Reshaping a nanobody against a DUF952 domain-containing protein

A phenylalanine sits on a helix of our target, a DUF952 domain-containing protein, with small nonpolar residues, a lysine and an arginine close by. We follow a nanobody (VHH) against this site, making each step's mutations on the best design so far, the parent sequence. Every structure here is a model, and every verdict on binding is computed rather than measured.

The target sequence is: MTIFHIAERTDWEAARESGGPYEISTRGQTLADVGFIHASRDEEQVRKVQRAFYADLDDLLLLTIDPEGLDVRHEAVGDDVFPHIYGPLPIEAVIDVRPLPRTR

The starting nanobody is: QVQLQESGGGLVQPGGSLRLSCAASGFKLEDYLMSWVRQAPGEGREWVSSISEGGSAKFYAKSVKGRFTIARDNVKNTLYLLMDSLKSDDTAVYYCAKFDWNTDPDFDSWGQGTQVTVSS

Predicted complex (target, then binder):
Amino acid sequence: MTIFHIAERTDWEAARESGGPYEISTRGQTLADVGFIHASRDEEQVRKVQRAFYADLDDLLLLTIDPEGLDVRHEAVGDDVFPHIYGPLPIEAVIDVRPLPRTR
Amino acid sequence: QVQLQESGGGLVQPGGSLRLSCAASGFKLEDYLMSWVRQAPGEGREWVSSISEGGSAKFYAKSVKGRFTIARDNVKNTLYLLMDSLKSDDTAVYYCAKFDWNTDPDFDSWGQGTQVTVSS
């Protein structure tokens, strides 16, 4: 099952330019800062995360990730369960990138 | 039943400071992502800041980063927003919100709000 991650465009483009890996979790917190890259199991969770942490930003990308070979753990965050990627995200694991329009 | 009560708003000069409080009952703040949101007259609600469960991660909108600090006191079950270097654009009613990942927070997770007015 694919999982999803919200990226700021500049963070994704910097990682792609360098050849990876991508190491940003939520809203500029790094993998080194928090220990994992926060992800979403579906597009409904994506929109909830967008409202919670990204409501003021327009220039977002939605990354679709193939979790094969990644250390993905499904962990409780409040009253829900989210996939967390324990380790850097290789560029090759991102199988689709598309704009994420601002929520109302 | 979940209840949130904001306080600490008021009238301040530009460059001034305020501390907003949000007293919570019916749940433990530390178990939820908590947010501050504001609404200026005639405008939609604008996200301001969030603090993660347990308090280890804090997030700020671009418009307030470096000026506002979110904090939590788990013993008093109270969320705070420390506002420094206030500008006229910060004038709004400020709400705290409990973020509920499994329900729509627009239905019943907001307090009554506290008015902050920054006037020159």
């Amino acid at each position: 099952m694919t999982i999803f991650h919200i990226a700021e465009r500049t963070d994704w483009e910097a990682a792609r330019e360098s050849g990876g890996p991508y190491e940003i979790s939520t809203r500029g917190q790094t993998l080194a800062d928090v220990g994992f890259i926060h992800a979403s199991r579906d597009e409904e969770q994506v929109r909830k995360v967008q409202r919670a942490f990204y409501a003021d930003l327009d220039d977002l990308l939605l990354l679709t990730i193939d979790p094969e070979g990644l250390d993905v753990r499904h962990e409780a965050v409040g009253d829900d369960v989210f996939p967390h990627i324990y380790g850097p995200l290789p560029i090759e694991a991102v199988i689709d990138v598309r704009p994420l329009p601002r929520t109302r | 039943q979940v209840q949130l009560q904001e306080s600490g708003g008021g009238l301040v000069q530009p460059g001034g400071s305020l501390r907003l409080s949000c007293a919570a009952s019916g749940f433990k703040l530390e178990d939820y992502l908590m947010s501050w949101v504001r609404q200026a007259p005639g405008e939609g609600r604008e996200w301001v800041s969030s603090i993660s469960e347990g308090g280890s991660a804090k997030f700020y909108a671009k418009s307030v980063k470096g000026r506002f600090t979110i904090a939590r006191d788990n013993v008093k079950n109270t969320l705070y927003l420390l506002m420094d270097s206030l500008k006229s654009d910060d004038t709004a009613v400020y709400y705290c919100a409990k973020f509920d990942w499994n329900t729509d927070p627009d239905f019943d997770s907001w307090g009554q709000g506290t008015q902050v007015t920054v006037s020159s």

Residues are numbered sequentially along each chain, without an antibody scheme, which makes the target's phenylalanine F53.

What happens when the binder's CDR3 takes the mutation W101I? It is predicted to bind worse. The tryptophan lies against target K48, V49, A52, F53, V77, D80 and F82, while the isoleucine variant cannot be placed reliably. A smaller, branched side chain probably cannot span this largely nonpolar patch.

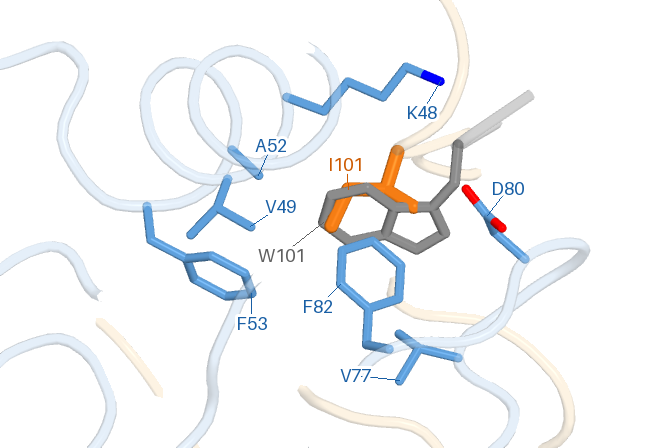
W101I among target K48, V49, A52, F53, V77, D80 and F82, with the old side chain gray, the new one orange and the target blue. Each close-up shows one of several predicted models, with close polar atoms joined by dashes; only those that persist from model to model count as bonds in the text.

How does the binder fare with F59S in CDR2 and D100W in CDR3? The pair underperforms in silico. In the parent sequence, F59 rests on target T26, R27, Q29 and F53, and D100 sits near the like charge of target D79. The variant has no dependable model, and either mutation could be responsible.

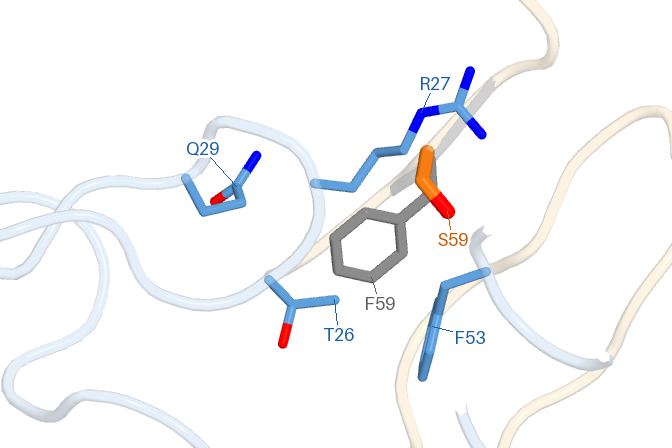
F59S, laid onto the parent's pose, beside target T26, R27, Q29 and F53.

What about F59Q and D100I at the same positions? Predicted affinity is lower, and the binding pose is uncertain. Any relief from removing the charge near target D79 seems to be outweighed, perhaps by losing the ring at binder position 59.

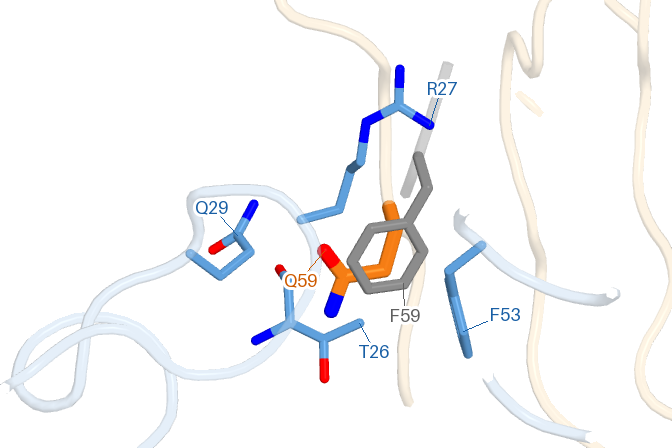
F59Q with target T26, R27, Q29 and F53.

And F59N alone? This is a predicted loss, again without a trustworthy pose. With binder D100 untouched, the step suggests that small polar side chains replace phenylalanine poorly against target F53 and the nearby loop. The starting design remains the parent sequence.

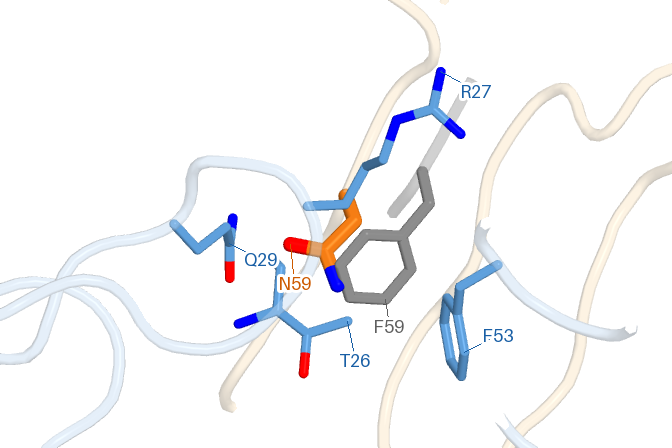
F59N with target T26, R27, Q29 and F53.

What comes of combining E53P in CDR2 with P105G in CDR3? The design is predicted to bind better, and both mutations are kept. Binder E53 touches target V77 and G78, whereas proline finds no lasting partner. Binder P105 leans on target R51, and glycine instead offers it a backbone hydrogen bond. Binder D104 and D106 also reach R51, while binder F59 and Y60 let go of target R27. A more flexible CDR3 may be settling around R51, although neither mutation is tested alone.

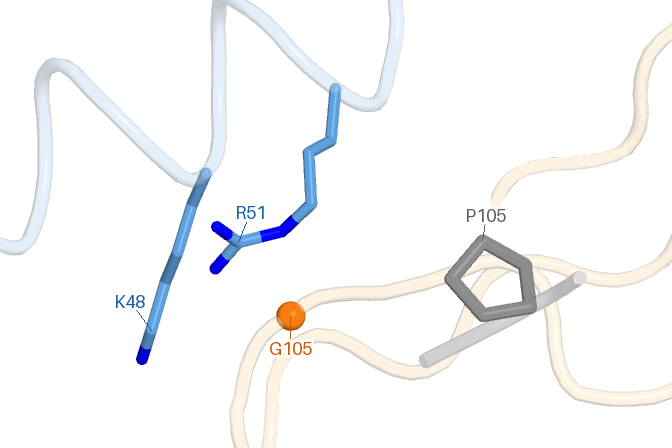
P105G near target K48 and R51, with the old binder laid onto the new pose.

Where do L33F in CDR1 and K58Y in CDR2 lead? They bring a large predicted loss. Binder L33 touches target F53, and the backbone of binder K58 hydrogen bonds to target Q29. The new rings may crowd the interface, but there is no reliable structure to show it.

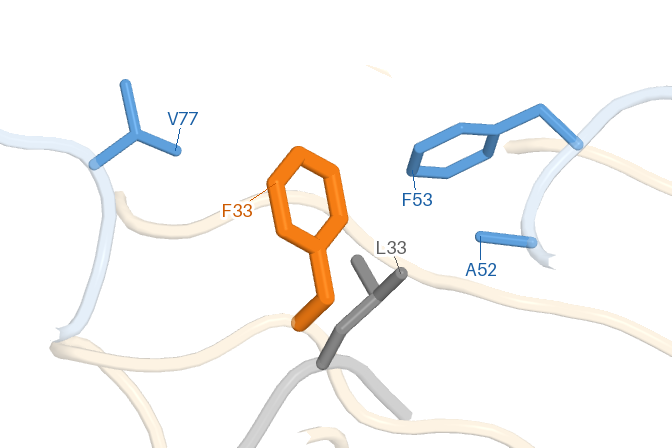
L33F beside target A52, F53 and V77.

What does G105E do in CDR3? It is predicted to impair binding. Glutamate might seem a natural partner for target R51, yet no convincing pose emerges. Glycine binds that arginine through its backbone, possibly in a shape that a side chain hinders.

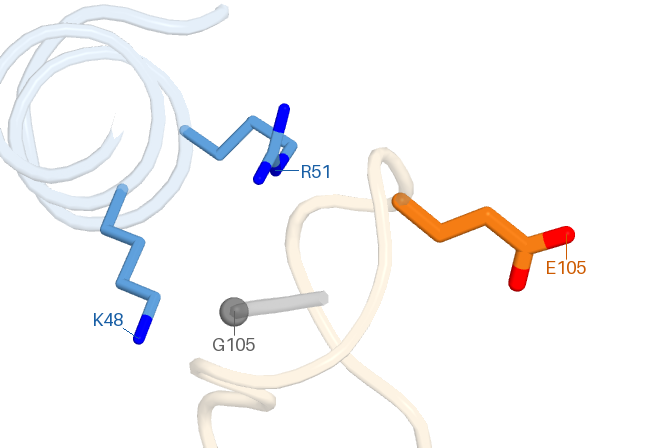
G105E, laid onto the parent's pose, near target K48 and R51.

How does the binder respond to F107Y, also in CDR3? Predicted affinity is far higher, and the mutation joins the parent sequence. Tyrosine keeps phenylalanine's contact with target A52 and adds a hydrogen bond to that residue's backbone. The ring apparently holds the new hydroxyl just where it can be used.

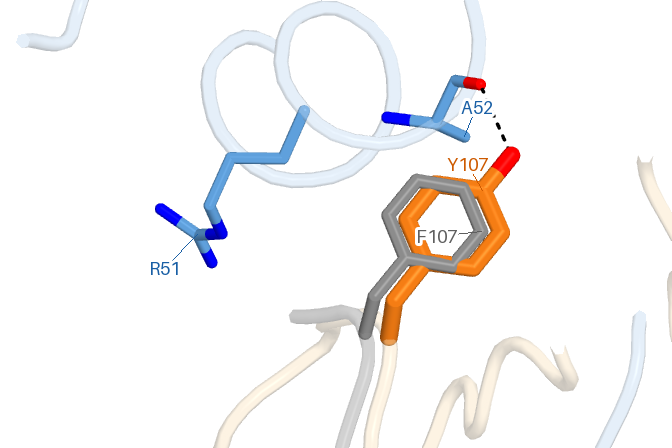
F107Y beside target R51 and A52.

What if that loop takes G105D and Y107M? The variant is predicted to bind far worse. Aspartate only grazes target R51, methionine scarcely reaches target R51 and A52, and the hydrogen bonds from both positions disappear. Binder W101 also loses contact with target F53, so the disturbance seems to spread along the loop.

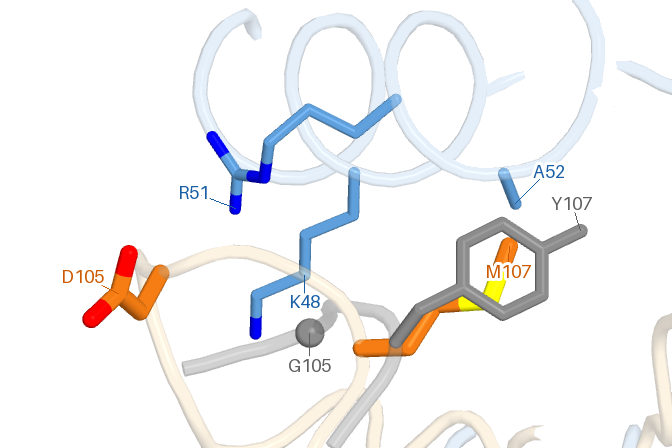
Y107M and G105D with target K48, R51 and A52.

How about L33W in CDR1 with G105Y in CDR3? Together they underperform badly in silico, with no credible pose. Large rings replace the leucine on target F53 and the glycine at target R51. Excess bulk is a plausible cause at either position.

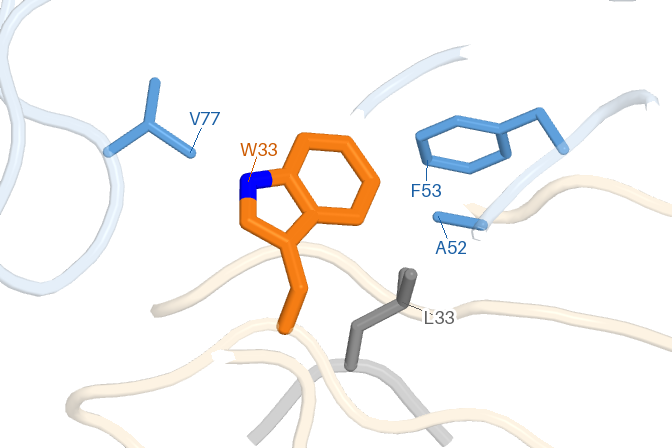
L33W beside target A52, F53 and V77.

What follows from A57R in CDR2 and T103D in CDR3? The result is a predicted gain, and both are carried forward. Binder A57 has no stable contact, but the longer arginine reaches target V34. Binder T103 only brushes target K48, whereas D103 hydrogen bonds to it through the binder's backbone, and its negative charge may also suit the lysine. Either mutation could supply the gain.

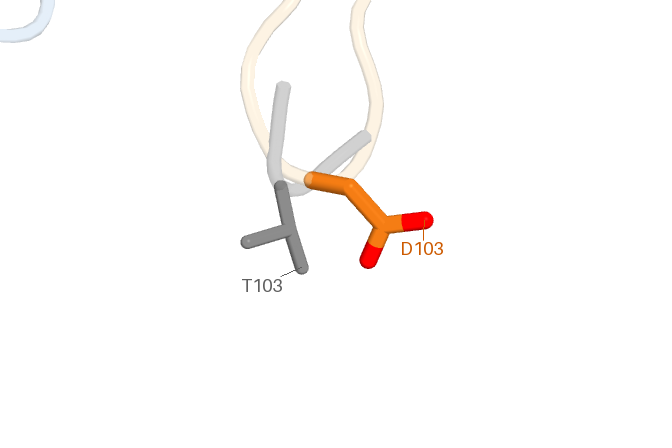
T103D, with no target residue near enough to be drawn.

What is the effect of E30N in CDR1 with D100S in CDR3? Predicted affinity is far lower. Neither position holds a steady contact with the target before or after. Elsewhere, binder N102 loses its hydrogen bond to the backbone of target D79, and binder W47 trades a hydrogen bond to target D56 for packing, which hints at an indirect effect.

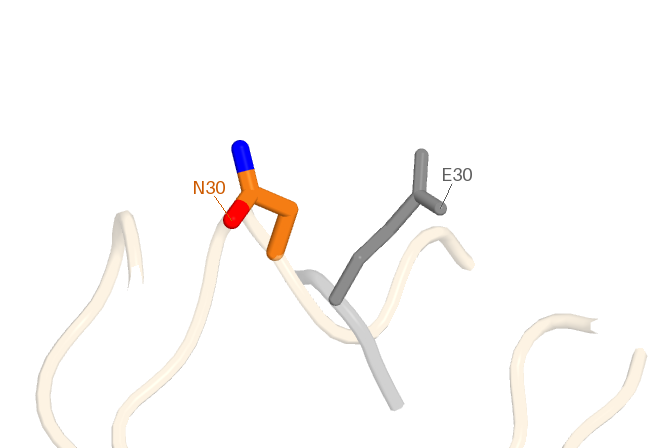
E30N, with no target residue close enough to appear.

Does K58T in CDR2 change anything? Predicted binding is about the same, and the parent sequence keeps its lysine. Both residues hydrogen bond to target Q29 through their backbone, which probably explains why the swap matters little.

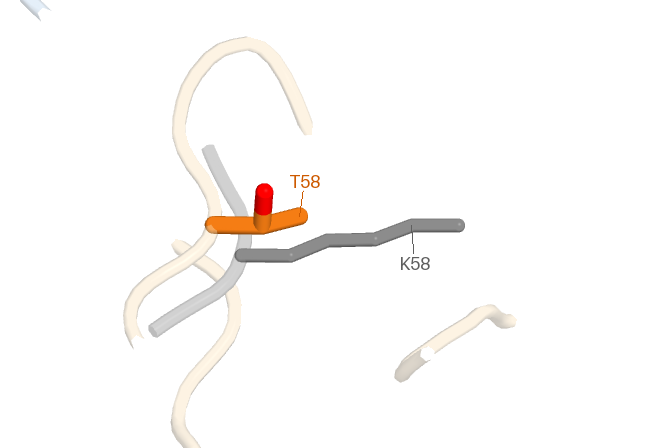
K58T, with no target residue within drawing range.

How do S52L in CDR2 and N102S in CDR3 turn out? They are predicted to impair binding severely. Leucine gains a contact with target F53 that binder S52 lacks. However, binder N102 hydrogen bonds to both the side chain and backbone of target D79, which the shorter serine hardly reaches. Binder Y107 also loses its hydrogen bond to target A52. This step alone cannot divide the blame.

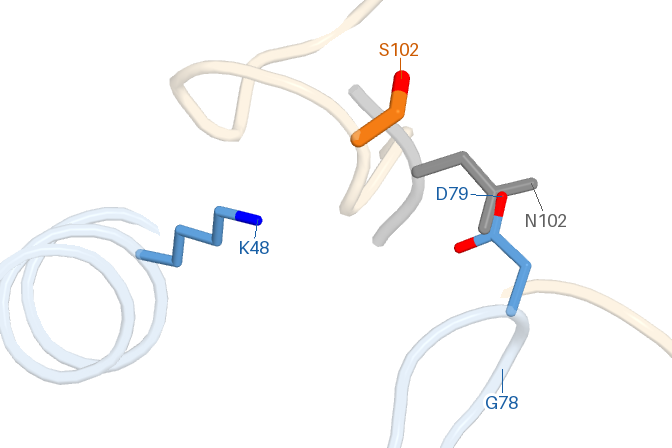
N102S near target K48, G78 and D79.

What does D100S do by itself? It is predicted to bind worse, though less severely than with E30N, so that mutation probably adds a cost. Neither aspartate nor serine has a lasting target partner at this CDR3 position, and the contacts leave the result unexplained.

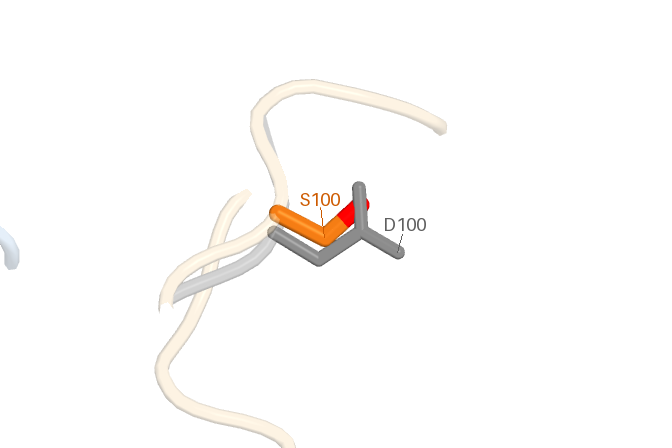
D100S, with no target residue near enough to be shown.

And S52L by itself? The predicted loss is large, even with binder N102 retained. Leucine again meets target F53, and binder R57 and F59 gain contacts with target Q29 and R27. Meanwhile binder F99 leaves target R51, and binder W47 and N102 lose hydrogen bonds to target D56 and the D79 backbone. The added bulk seems to shift the binder, costing more than the new contacts provide.

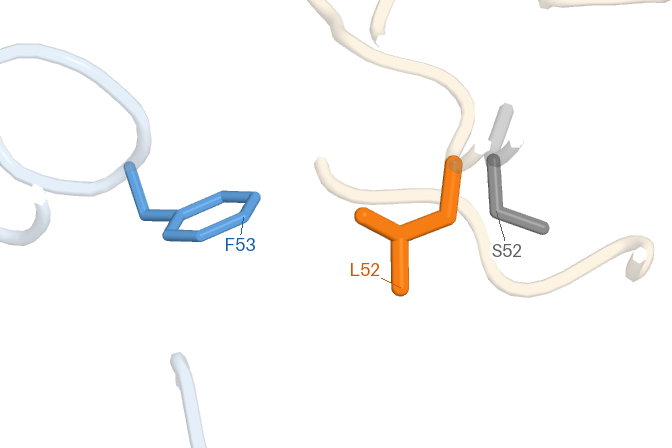
S52L beside target F53.

The best design carries E53P, A57R, T103D, P105G and F107Y. It far outperforms the start in silico, with an interface predicted at moderate confidence.

Its sequence is: QVQLQESGGGLVQPGGSLRLSCAASGFKLEDYLMSWVRQAPGEGREWVSSISPGGSRKFYAKSVKGRFTIARDNVKNTLYLLMDSLKSDDTAVYYCAKFDWNDDGDYDSWGQGTQVTVSS

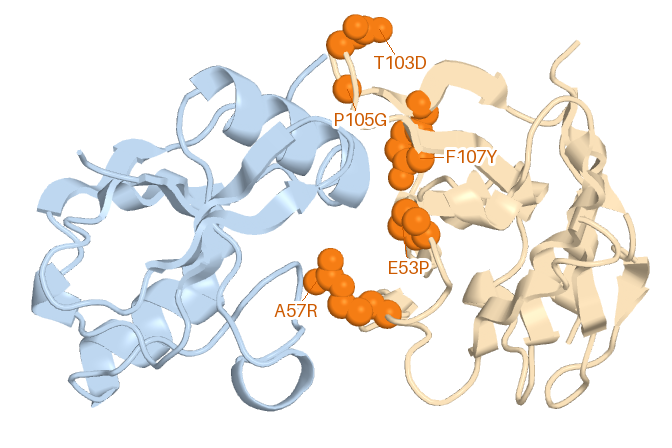
The final complex, with the target pale blue, the binder pale orange and the side chains that differ from the start as orange spheres.

What, then, does this target want? The predictions favor a nonpolar core around target F53, formed by binder W101, F59, L33 and framework W47, with aromatic rings preferred at 101 and 59. Around that core they favor hydrogen bonds from CDR3: tyrosine at 107 for the backbone of target A52, probably asparagine at 102 for target D79, and an acidic stretch from 103 to 106, with glycine at 105. That stretch presents its backbone to target K48 and R51, and binder D106 forms a salt bridge with the arginine. A long side chain at binder position 57 may help by reaching target V34.

In the binder, the predictions argue against replacing G105, putting leucine at 52 or trading D100 for serine, and more tentatively against large rings at 33. They favor new contacts that leave the existing hydrogen bonds of CDR3 in place.